Mutating a nanobody against the bacterial Pathogenicity locus protein

Target sequence: MKTNYSKPQVIKNLKVIPGVGDKTAGDLWTLGIRQVSDLQGKDPELLYHRLCHEAGYQIDRCMLYVLRCAVYYASNPVHDPNLLKWWNWKDHSDQAKPK

Starting nanobody, numbered sequentially along the chain: EVQLVESGGGLVQPGGSLRLSCAASGRTSSINIMAWFRQAPGQEREFVAGISWSDGSTLYADSVRGRFTNSRDNSKNTLYLQMNSLRAEDTAVYYCAAGYGGNLKLAGIIEAYSYWGQGTLVTVSS

Predicted structure:
Amino acid sequence: MKTNYSKPQVIKNLKVIPGVGDKTAGDLWTLGIRQVSDLQGKDPELLYHRLCHEAGYQIDRCMLYVLRCAVYYASNPVHDPNLLKWWNWKDHSDQAKPK
Amino acid sequence: EVQLVESGGGLVQPGGSLRLSCAASGRTSSINIMAWFRQAPGQEREFVAGISWSDGSTLYADSVRGRFTNSRDNSKNTLYLQMNSLRAEDTAVYYCAAGYGGNLKLAGIIEAYSYWGQGTLVTVSS
């Protein structure tokens, strides 16, 4: 069921997603996301690249990890606590990252 | 929209070997982890082996460690599972799965994977 909440209310509602604060919820609004269920089945890499395109620069890669977590959150009715930690959605090879 | 196609299943005697393949196609640049799961009749789907697509690191379930080897061919977006010393309890439908996160410590969580193949049957029987 789709609702027509105001932008401030949409931002408030989206903040239930782990790792999504005021700024990230505003970014989701810019992408056309109006409710948590709008994230179901979305490709987080595409969402990240659209944000970077609209911003005119490459946003820190942690935003991609937050978006991966957000899509998982929206796509599953029951959640594993470890998958609600957005930092667990990073790339595996980062433990001993060279400069 | 990523598509995964498994192949290489079949009938084999105990102690024998099989090599499974999983070809990934479509928008594969977003994929950061791939894994094999298996499901025997009446059982839950269980983790077999996972591989990070970024650096090739692997993790194995205890039941297959030392017998199964996971490997990849990044130029063909293909995952392989070499299964040696097969036992009757390895009989199952084997599924290939792909996901966005690369954390191998969480590779066993089925809901973390966004794409699944349709499976290939492995039967280990005399």
């Amino acid at each position: 069921m789709k609702t027509n909440y105001s932008k401030p209310q949409v931002i408030k509602n989206l903040k239930v997603i782990p790792g999504v604060g005021d700024k990230t919820a505003g970014d989701l609004w810019t992408l056309g996301i109006r409710q948590v269920s709008d994230l179901q089945g979305k490709d987080p890499e595409l969402l990240y690249h659209r944000l970077c395109h609209e911003a005119g620069y490459q946003i820190d890669r942690c935003m991609l990890y937050v978006l991966r977590c957000a899509v998982y959150y929206a796509s599953n009715p029951v959640h594993d606590p470890n998958l609600l930690k957005w930092w667990n959605w990073k790339d595996h090879s980062d433990q001993a990252k060279p400069k | 929209e990523v598509q995964l196609v498994e192949s290489g299943g079949g009938l084999v005697q105990p102690g024998g070997s099989l090599r499974l393949s999983c070809a990934a196609s479509g928008r594969t640049s977003s994929i950061n982890i791939m894994a094999w799961f298996r499901q025997a009749p009446g059982q839950e789907r269980e983790f077999v082996a996972g591989i990070s697509w970024s650096d090739g690191s692997t993790l194995y379930a205890d039941s297959v460690r030392g017998r199964f080897t996971n490997s990849r061919d990044n130029s063909k977006n293909t995952l392989y599972l070499q299964m040696n010393s097969l036992r009757a309890e390895d009989t199952a439908v084997y599924y290939c799965a792909a996901g966005y996160g690369g954390n191998l410590k969480l590779a066993g969580i089925i809901e973390a994977y966004s794409y699944w193949g349709q499976g290939t049957l492995v039967t280990v029987s005399s």

All structures and binding outcomes here are computed from models of the complex, and none is measured.

The starting design is the first incumbent, or best so far. Its Gly102, in CDR3, makes backbone hydrogen bonds with target Lys90 and His92. What does Gly102Arg do?

Prediction: The candidate is far less likely to bind, and the model finds no reliable placement for it. A positive charge may be unwelcome near target Arg68 and Lys90.

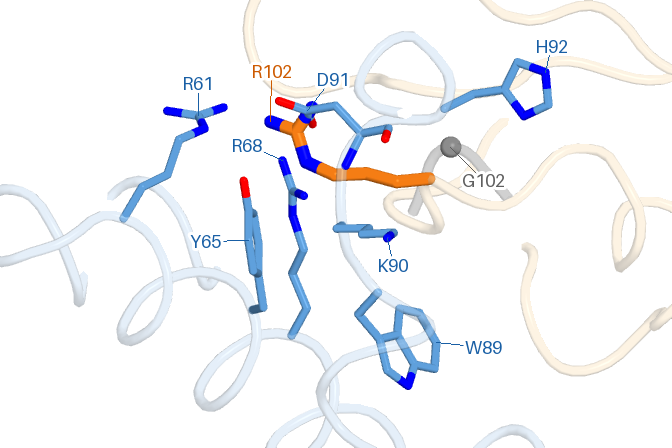
Gly102Arg overlaid on the earlier pose near target Arg68, Lys90 and His92, with old side chains gray, new ones orange and target residues blue. These views use one predicted model apiece and draw its polar contacts as dashes; the text follows the consensus of the predictions, so the two can differ.

Binder Ile109 rests against target Asp80 and Leu83. How does Ile109Ser fare?

Prediction: It is expected to hurt. Serine only grazes both residues, and although binder Glu111 gains a hydrogen bond to target Tyr72, the lost hydrophobic packing probably matters more.

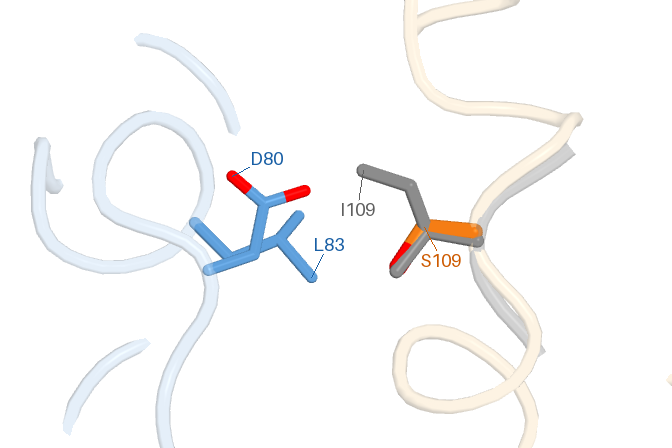
Ile109Ser beside target Asp80 and Leu83.

In CDR1, Arg27 forms a salt bridge with target Asp43 and leans on Leu46, while binder Ser30 hydrogen-bonds to Asp43. What follows from Arg27Ile with Ser30Lys?

Prediction: The pair is predicted to bind much worse, with no dependable pose. Both partners of Asp43 change at once, so neither mutation can be singled out.

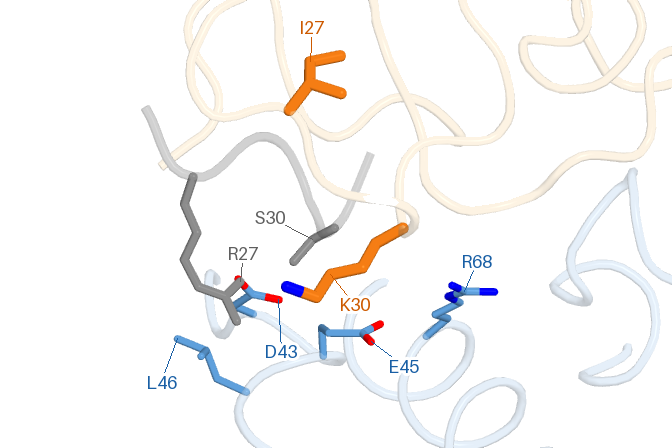
Arg27Ile and Ser30Lys near target Asp43, Glu45 and Leu46.

Binder Tyr100 packs against target Pro44 and Arg68, and its backbone hydrogen-bonds to Arg68. What about Tyr100Lys?

Prediction: Binding becomes far less likely, and the model cannot settle on a complex. Lysine presumably misses the ring's broad packing surface, and it brings positive charge toward Arg68.

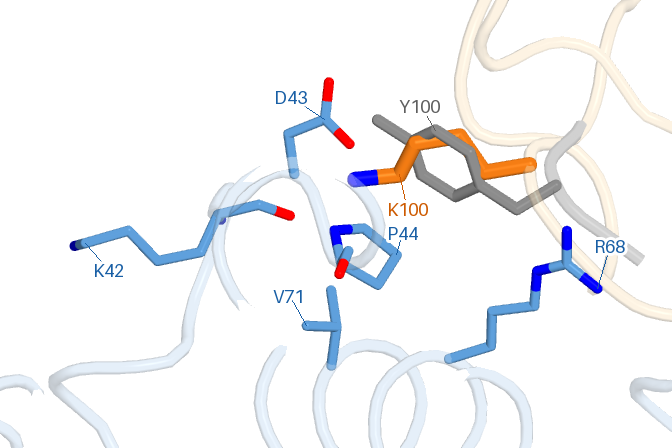
Tyr100Lys overlaid on the earlier pose near target Pro44 and Arg68.

Ser57, in CDR2, just brushes target His92. What is the effect of Ser57Thr?

Prediction: Modelled binding is about the same, and the incumbent stays. Threonine packs against His92 and hydrogen-bonds to it, but binder Gly102 loses its bond to that residue, perhaps cancelling the gain.

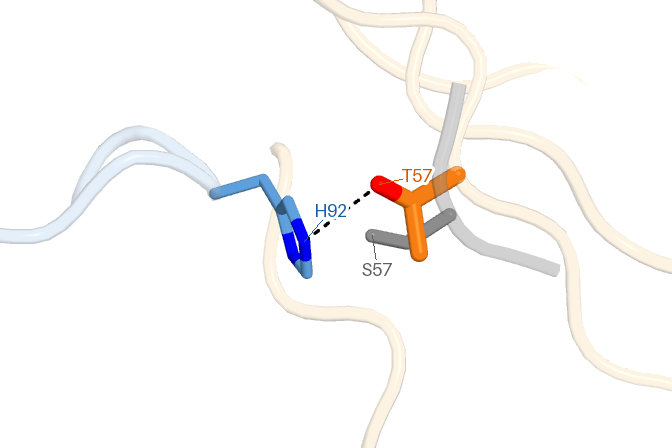
Ser57Thr beside target His92.

Binder Arg27 still pairs with target Asp43 and touches Leu46. How does Arg27Tyr compare?

Prediction: The model sees little difference, so Arg27 stays. Tyrosine hardly reaches Asp43, and the bond from binder Gly102 to target His92 also drops out. The salt bridge appears dispensable.

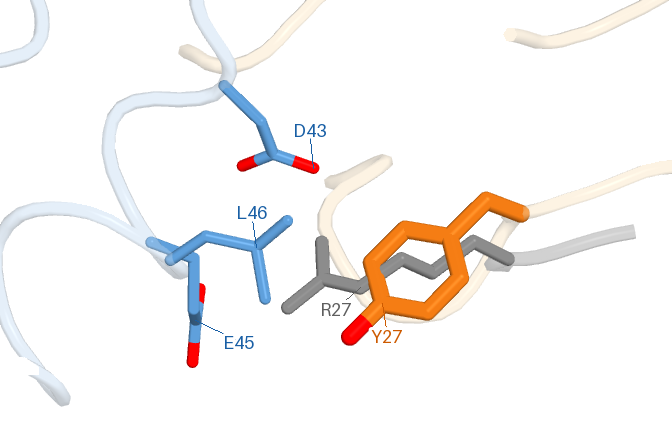
Arg27Tyr near target Asp43, Glu45 and Leu46.

Binder Ser30 hydrogen-bonds to target Asp43, and binder Ser52 lies against target His92. What happens with Ser30Asp plus Ser52Asp?

Prediction: Together they are expected to hurt badly, leaving no trustworthy pose. Repulsion of the new Asp30 by target Asp43 and Glu45 is plausible, but Asp52 could also be responsible.

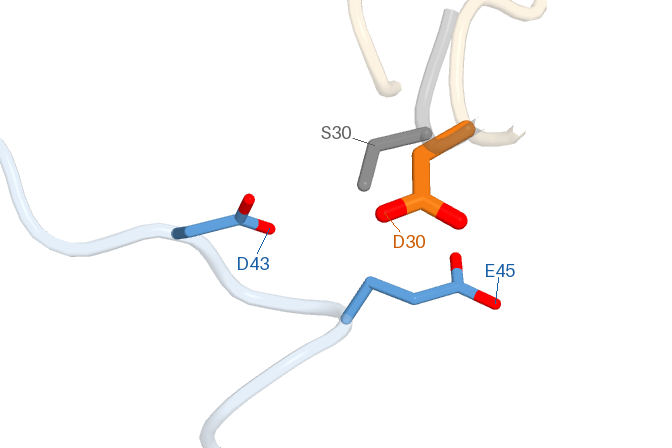
Ser30Asp overlaid on the earlier pose near target Asp43 and Glu45.

Binder Gly102 bonds through its backbone to target Lys90 and His92, while binder Asn103 skims those two and Asn88. What comes of Gly102Met with Asn103Gln?

Prediction: This candidate is predicted to bind better and becomes the incumbent. Met102 packs against target Trp89 in place of glycine's bonds. Gln103 packs against target Asn88, makes backbone-to-backbone hydrogen bonds with Asn88 and Lys90, and reaches the Lys90 backbone with its side chain. Binder Asn32 loses a hydrogen bond to target Asp91. The longer, uncharged side chains may fit this stretch more closely, though their shares cannot be separated here.

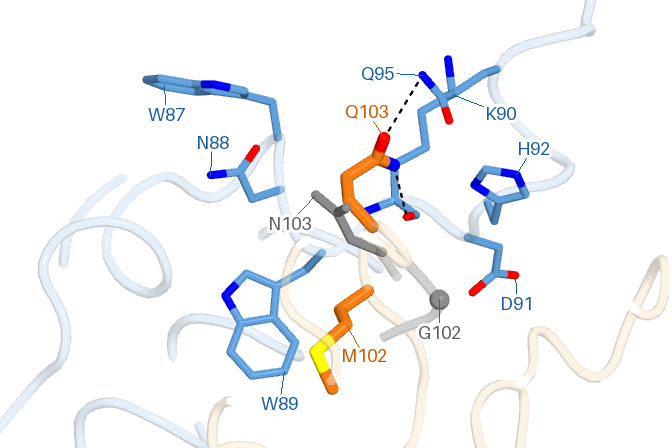
Gly102Met and Asn103Gln beside target Asn88, Trp89 and Lys90.

In this incumbent, Glu111 makes only glancing contact with target Tyr72 and Asn76. Where does Glu111Val lead?

Prediction: By the model, binding is much less likely. Valine packs against Tyr72, but binder Met102 loses its packing with target Trp89. Glutamate's charge or polarity may matter in a way its contacts do not show.

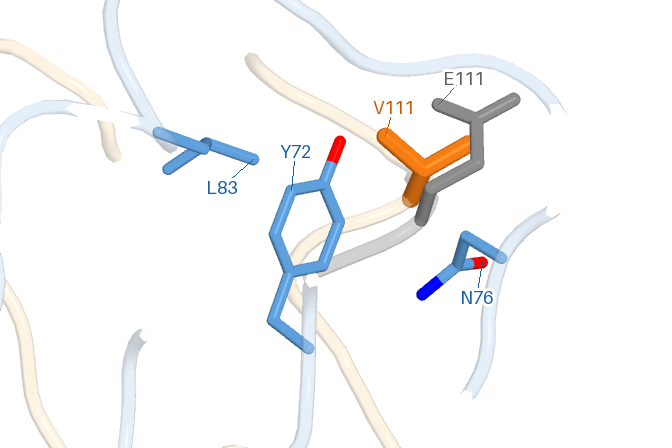
Glu111Val near target Tyr72 and Asn76.

Binder Leu106 sits against target Asn82 and Asn88. How does Leu106Tyr turn out?

Prediction: It is predicted to bind far worse, and no convincing complex emerges. The ring is probably too bulky for the space beside target Leu83.

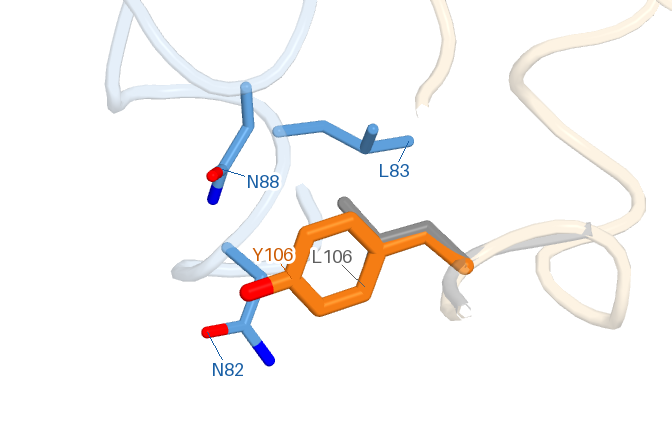
Leu106Tyr overlaid on the earlier pose near target Asn82, Leu83 and Asn88.

Binder Leu104 packs against target His92. What does Leu104Phe change?

Prediction: The mutation is expected to help and joins the incumbent. Phe104 keeps the packing and adds a backbone hydrogen bond to His92. Binder Ser52 and Ser54 now bond to the His92 backbone, binder Asp55 replaces Ser54 as the partner of target Ser93, and binder Met102 slips off target Trp89. An aromatic ring may seat the histidine better against CDR2.

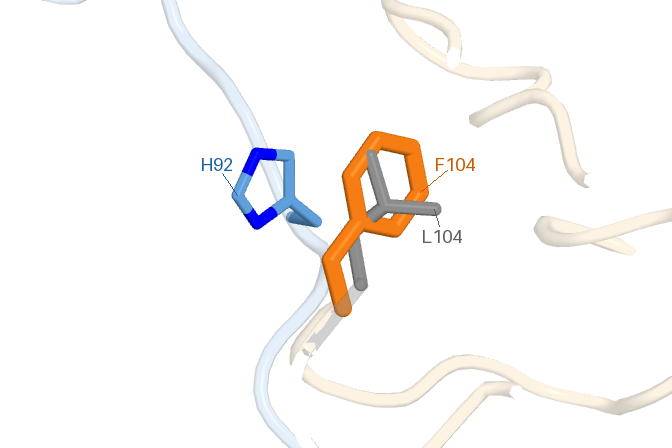
Leu104Phe beside target His92.

Binder Met102 now touches the target only lightly, from Asn88 to His92. What if Met102Gly restores the original residue?

Prediction: The reversal is expected to hurt greatly. Glycine skims Lys90 and His92, binder Ser52 and Ser54 lose their bonds to the His92 backbone, and binder Asn32 stops packing against target Asp91. Methionine thus matters in this design, perhaps by steadying CDR3.

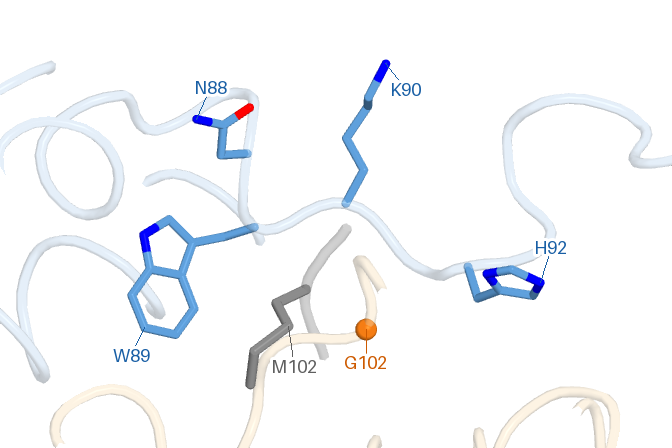
Met102Gly near target Asn88, Trp89, Lys90 and His92.

Binder Glu111 remains at the fringe of target Tyr72 and Asn76. What is the result of Glu111Gln?

Prediction: The candidate is less likely to bind, by the model. Glutamine packs against Tyr72 and hydrogen-bonds to it and to the backbone of target Val78, while binder Asp55 loses its bond to target Ser93. The added contacts do not explain the outcome. Like valine, glutamine removes a negative charge, which may be the common cause.

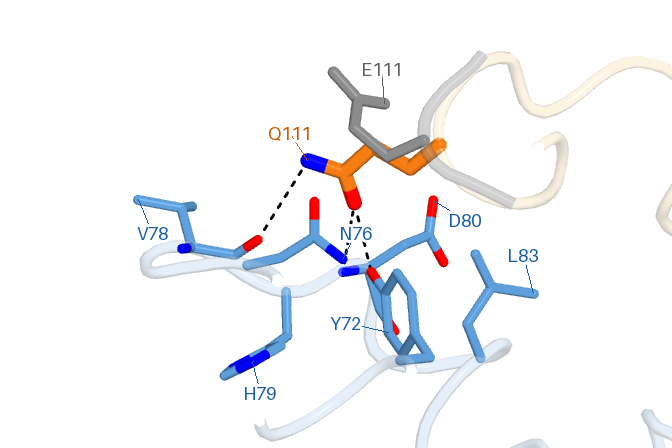
Glu111Gln near target Tyr72, Asn76 and Val78.

Binder Ser57 now rests against target Asp94. How does Ser57Gly fare?

Prediction: Much worse binding is predicted. Glycine makes no lasting contact, and binder Ser52, Ser54 and Asp55 lose their hydrogen bonds to target His92 and Ser93. Since threonine was tolerated earlier, a small side chain here may hold CDR2 in shape.

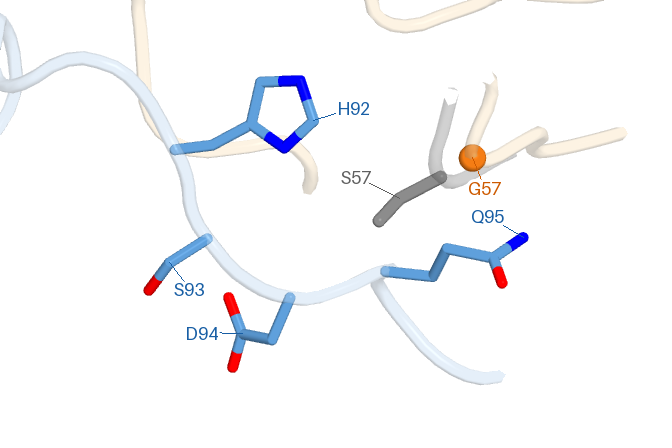
Ser57Gly near target His92, Ser93 and Asp94.

Binder Leu106 currently packs against target Asn82, Leu83 and Asn88. What about Leu106Val?

Prediction: This candidate is more likely to bind, by the model, and becomes the incumbent. Valine keeps the same packing partners, although hydrogen bonds from binder Asp55 to target Ser93 and from binder Phe104 to target His92 disappear. The contacts leave the gain unexplained, but valine and tyrosine together suggest a tight space.

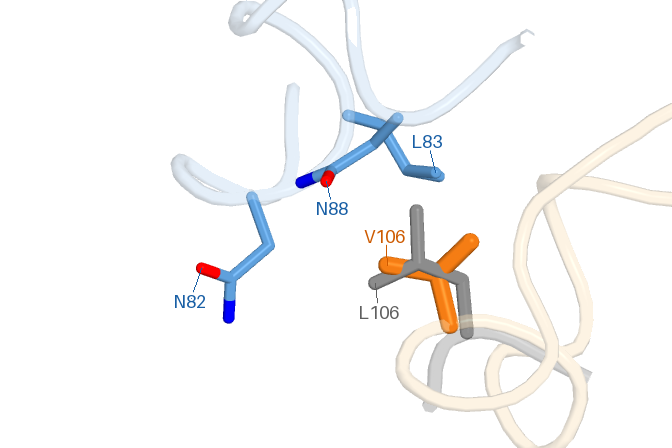
Leu106Val beside target Asn82, Leu83 and Asn88.

Binder Gly101 lies in faint contact with target Arg68, Trp89, Lys90 and Asp91. What does Gly101Asp do?

Prediction: It is expected to hurt severely, and the pose becomes uncertain. There may be no room for a side chain, especially an acidic one near Asp91.

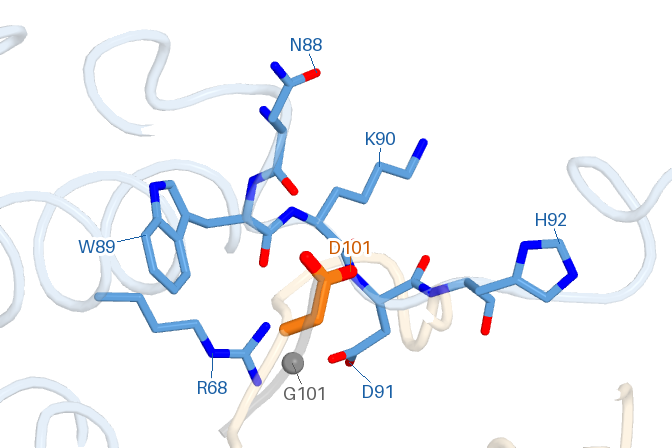
Gly101Asp overlaid on the earlier pose near target Arg68, Trp89, Lys90 and Asp91.

Binder Tyr100 now packs against target Asp43, Pro44 and Arg68, keeping its backbone bond to Arg68. How does Tyr100Leu compare?

Prediction: The model rates binding as far less likely and offers no firm placement. With both leucine and lysine faring poorly, the site seems to need tyrosine's flat ring, and hydrophobicity alone appears insufficient.

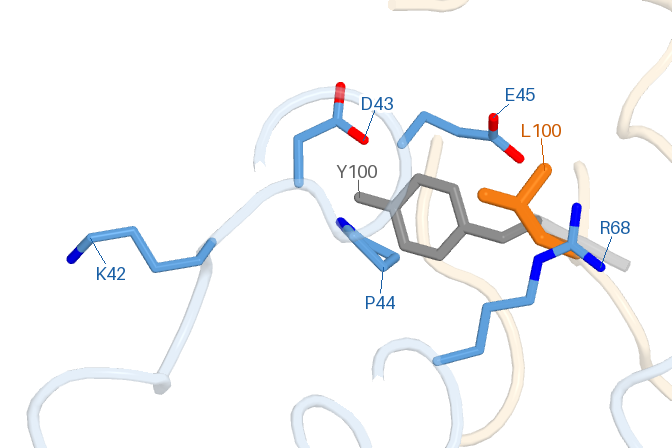
Tyr100Leu near target Asp43, Pro44 and Arg68.

Binder Gly101 grazes target Arg68 and Trp89 through Asp91, while binder Val106 packs against target Asn82, Leu83 and Asn88. What follows from Gly101Ala with Val106Thr?

Prediction: The pair is predicted to bind far worse, without a reliable pose. Alanine may crowd a close approach, or threonine's hydroxyl may sit poorly against Leu83. Either could be the cause.

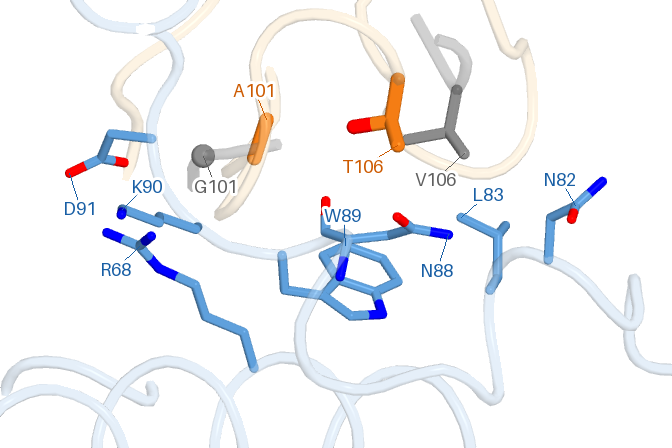
Gly101Ala and Val106Thr overlaid on the earlier pose near target Arg68, Leu83, Asn88 and Trp89.

The best design overall carries Gly102Met, Asn103Gln, Leu104Phe and Leu106Val. It is predicted to bind far better than the start, with a confidently modelled interface.

Final sequence: EVQLVESGGGLVQPGGSLRLSCAASGRTSSINIMAWFRQAPGQEREFVAGISWSDGSTLYADSVRGRFTNSRDNSKNTLYLQMNSLRAEDTAVYYCAAGYGMQFKVAGIIEAYSYWGQGTLVTVSS

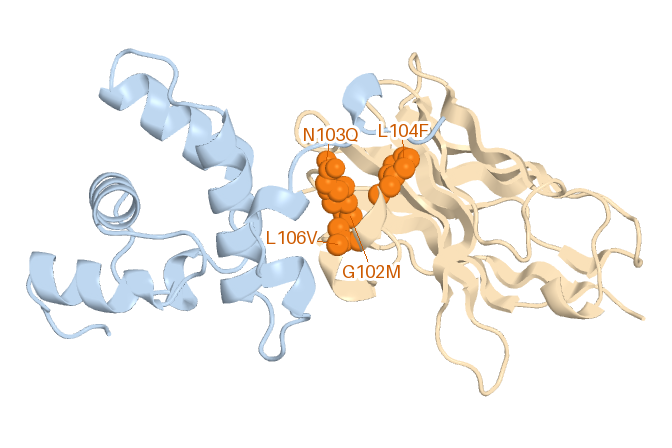
The final complex, with the target pale blue, the binder pale orange and the side chains that differ from the start as orange spheres.

The predictions favor a binder that works mainly through CDR3. They keep Tyr100 against target Asp43, Pro44 and Arg68, with glycine at 101. Along target Asn88 to His92, they favor long, uncharged side chains: Met102, whose backbone finally bonds with that of His92, and Gln103, which bonds with the target backbone at Asn88, Lys90 and Asp91. An aromatic Phe104 suits His92. Around target Leu83, they favor a compact hydrophobic Val106 and the packing of Ile109, with Ala112 alongside.

In supporting roles, the predictions favor keeping binder Glu111, serine or threonine at 57, and Ser30 and Ser52, which hydrogen-bond to target Asp43 and His92, though those two were changed only in paired mutations. They argue against lysine or leucine at binder position 100, aspartate at 101, arginine at 102, a large ring at 106, serine at 109, loss of the charge at 111, and replacing Ser57 or Met102 with glycine.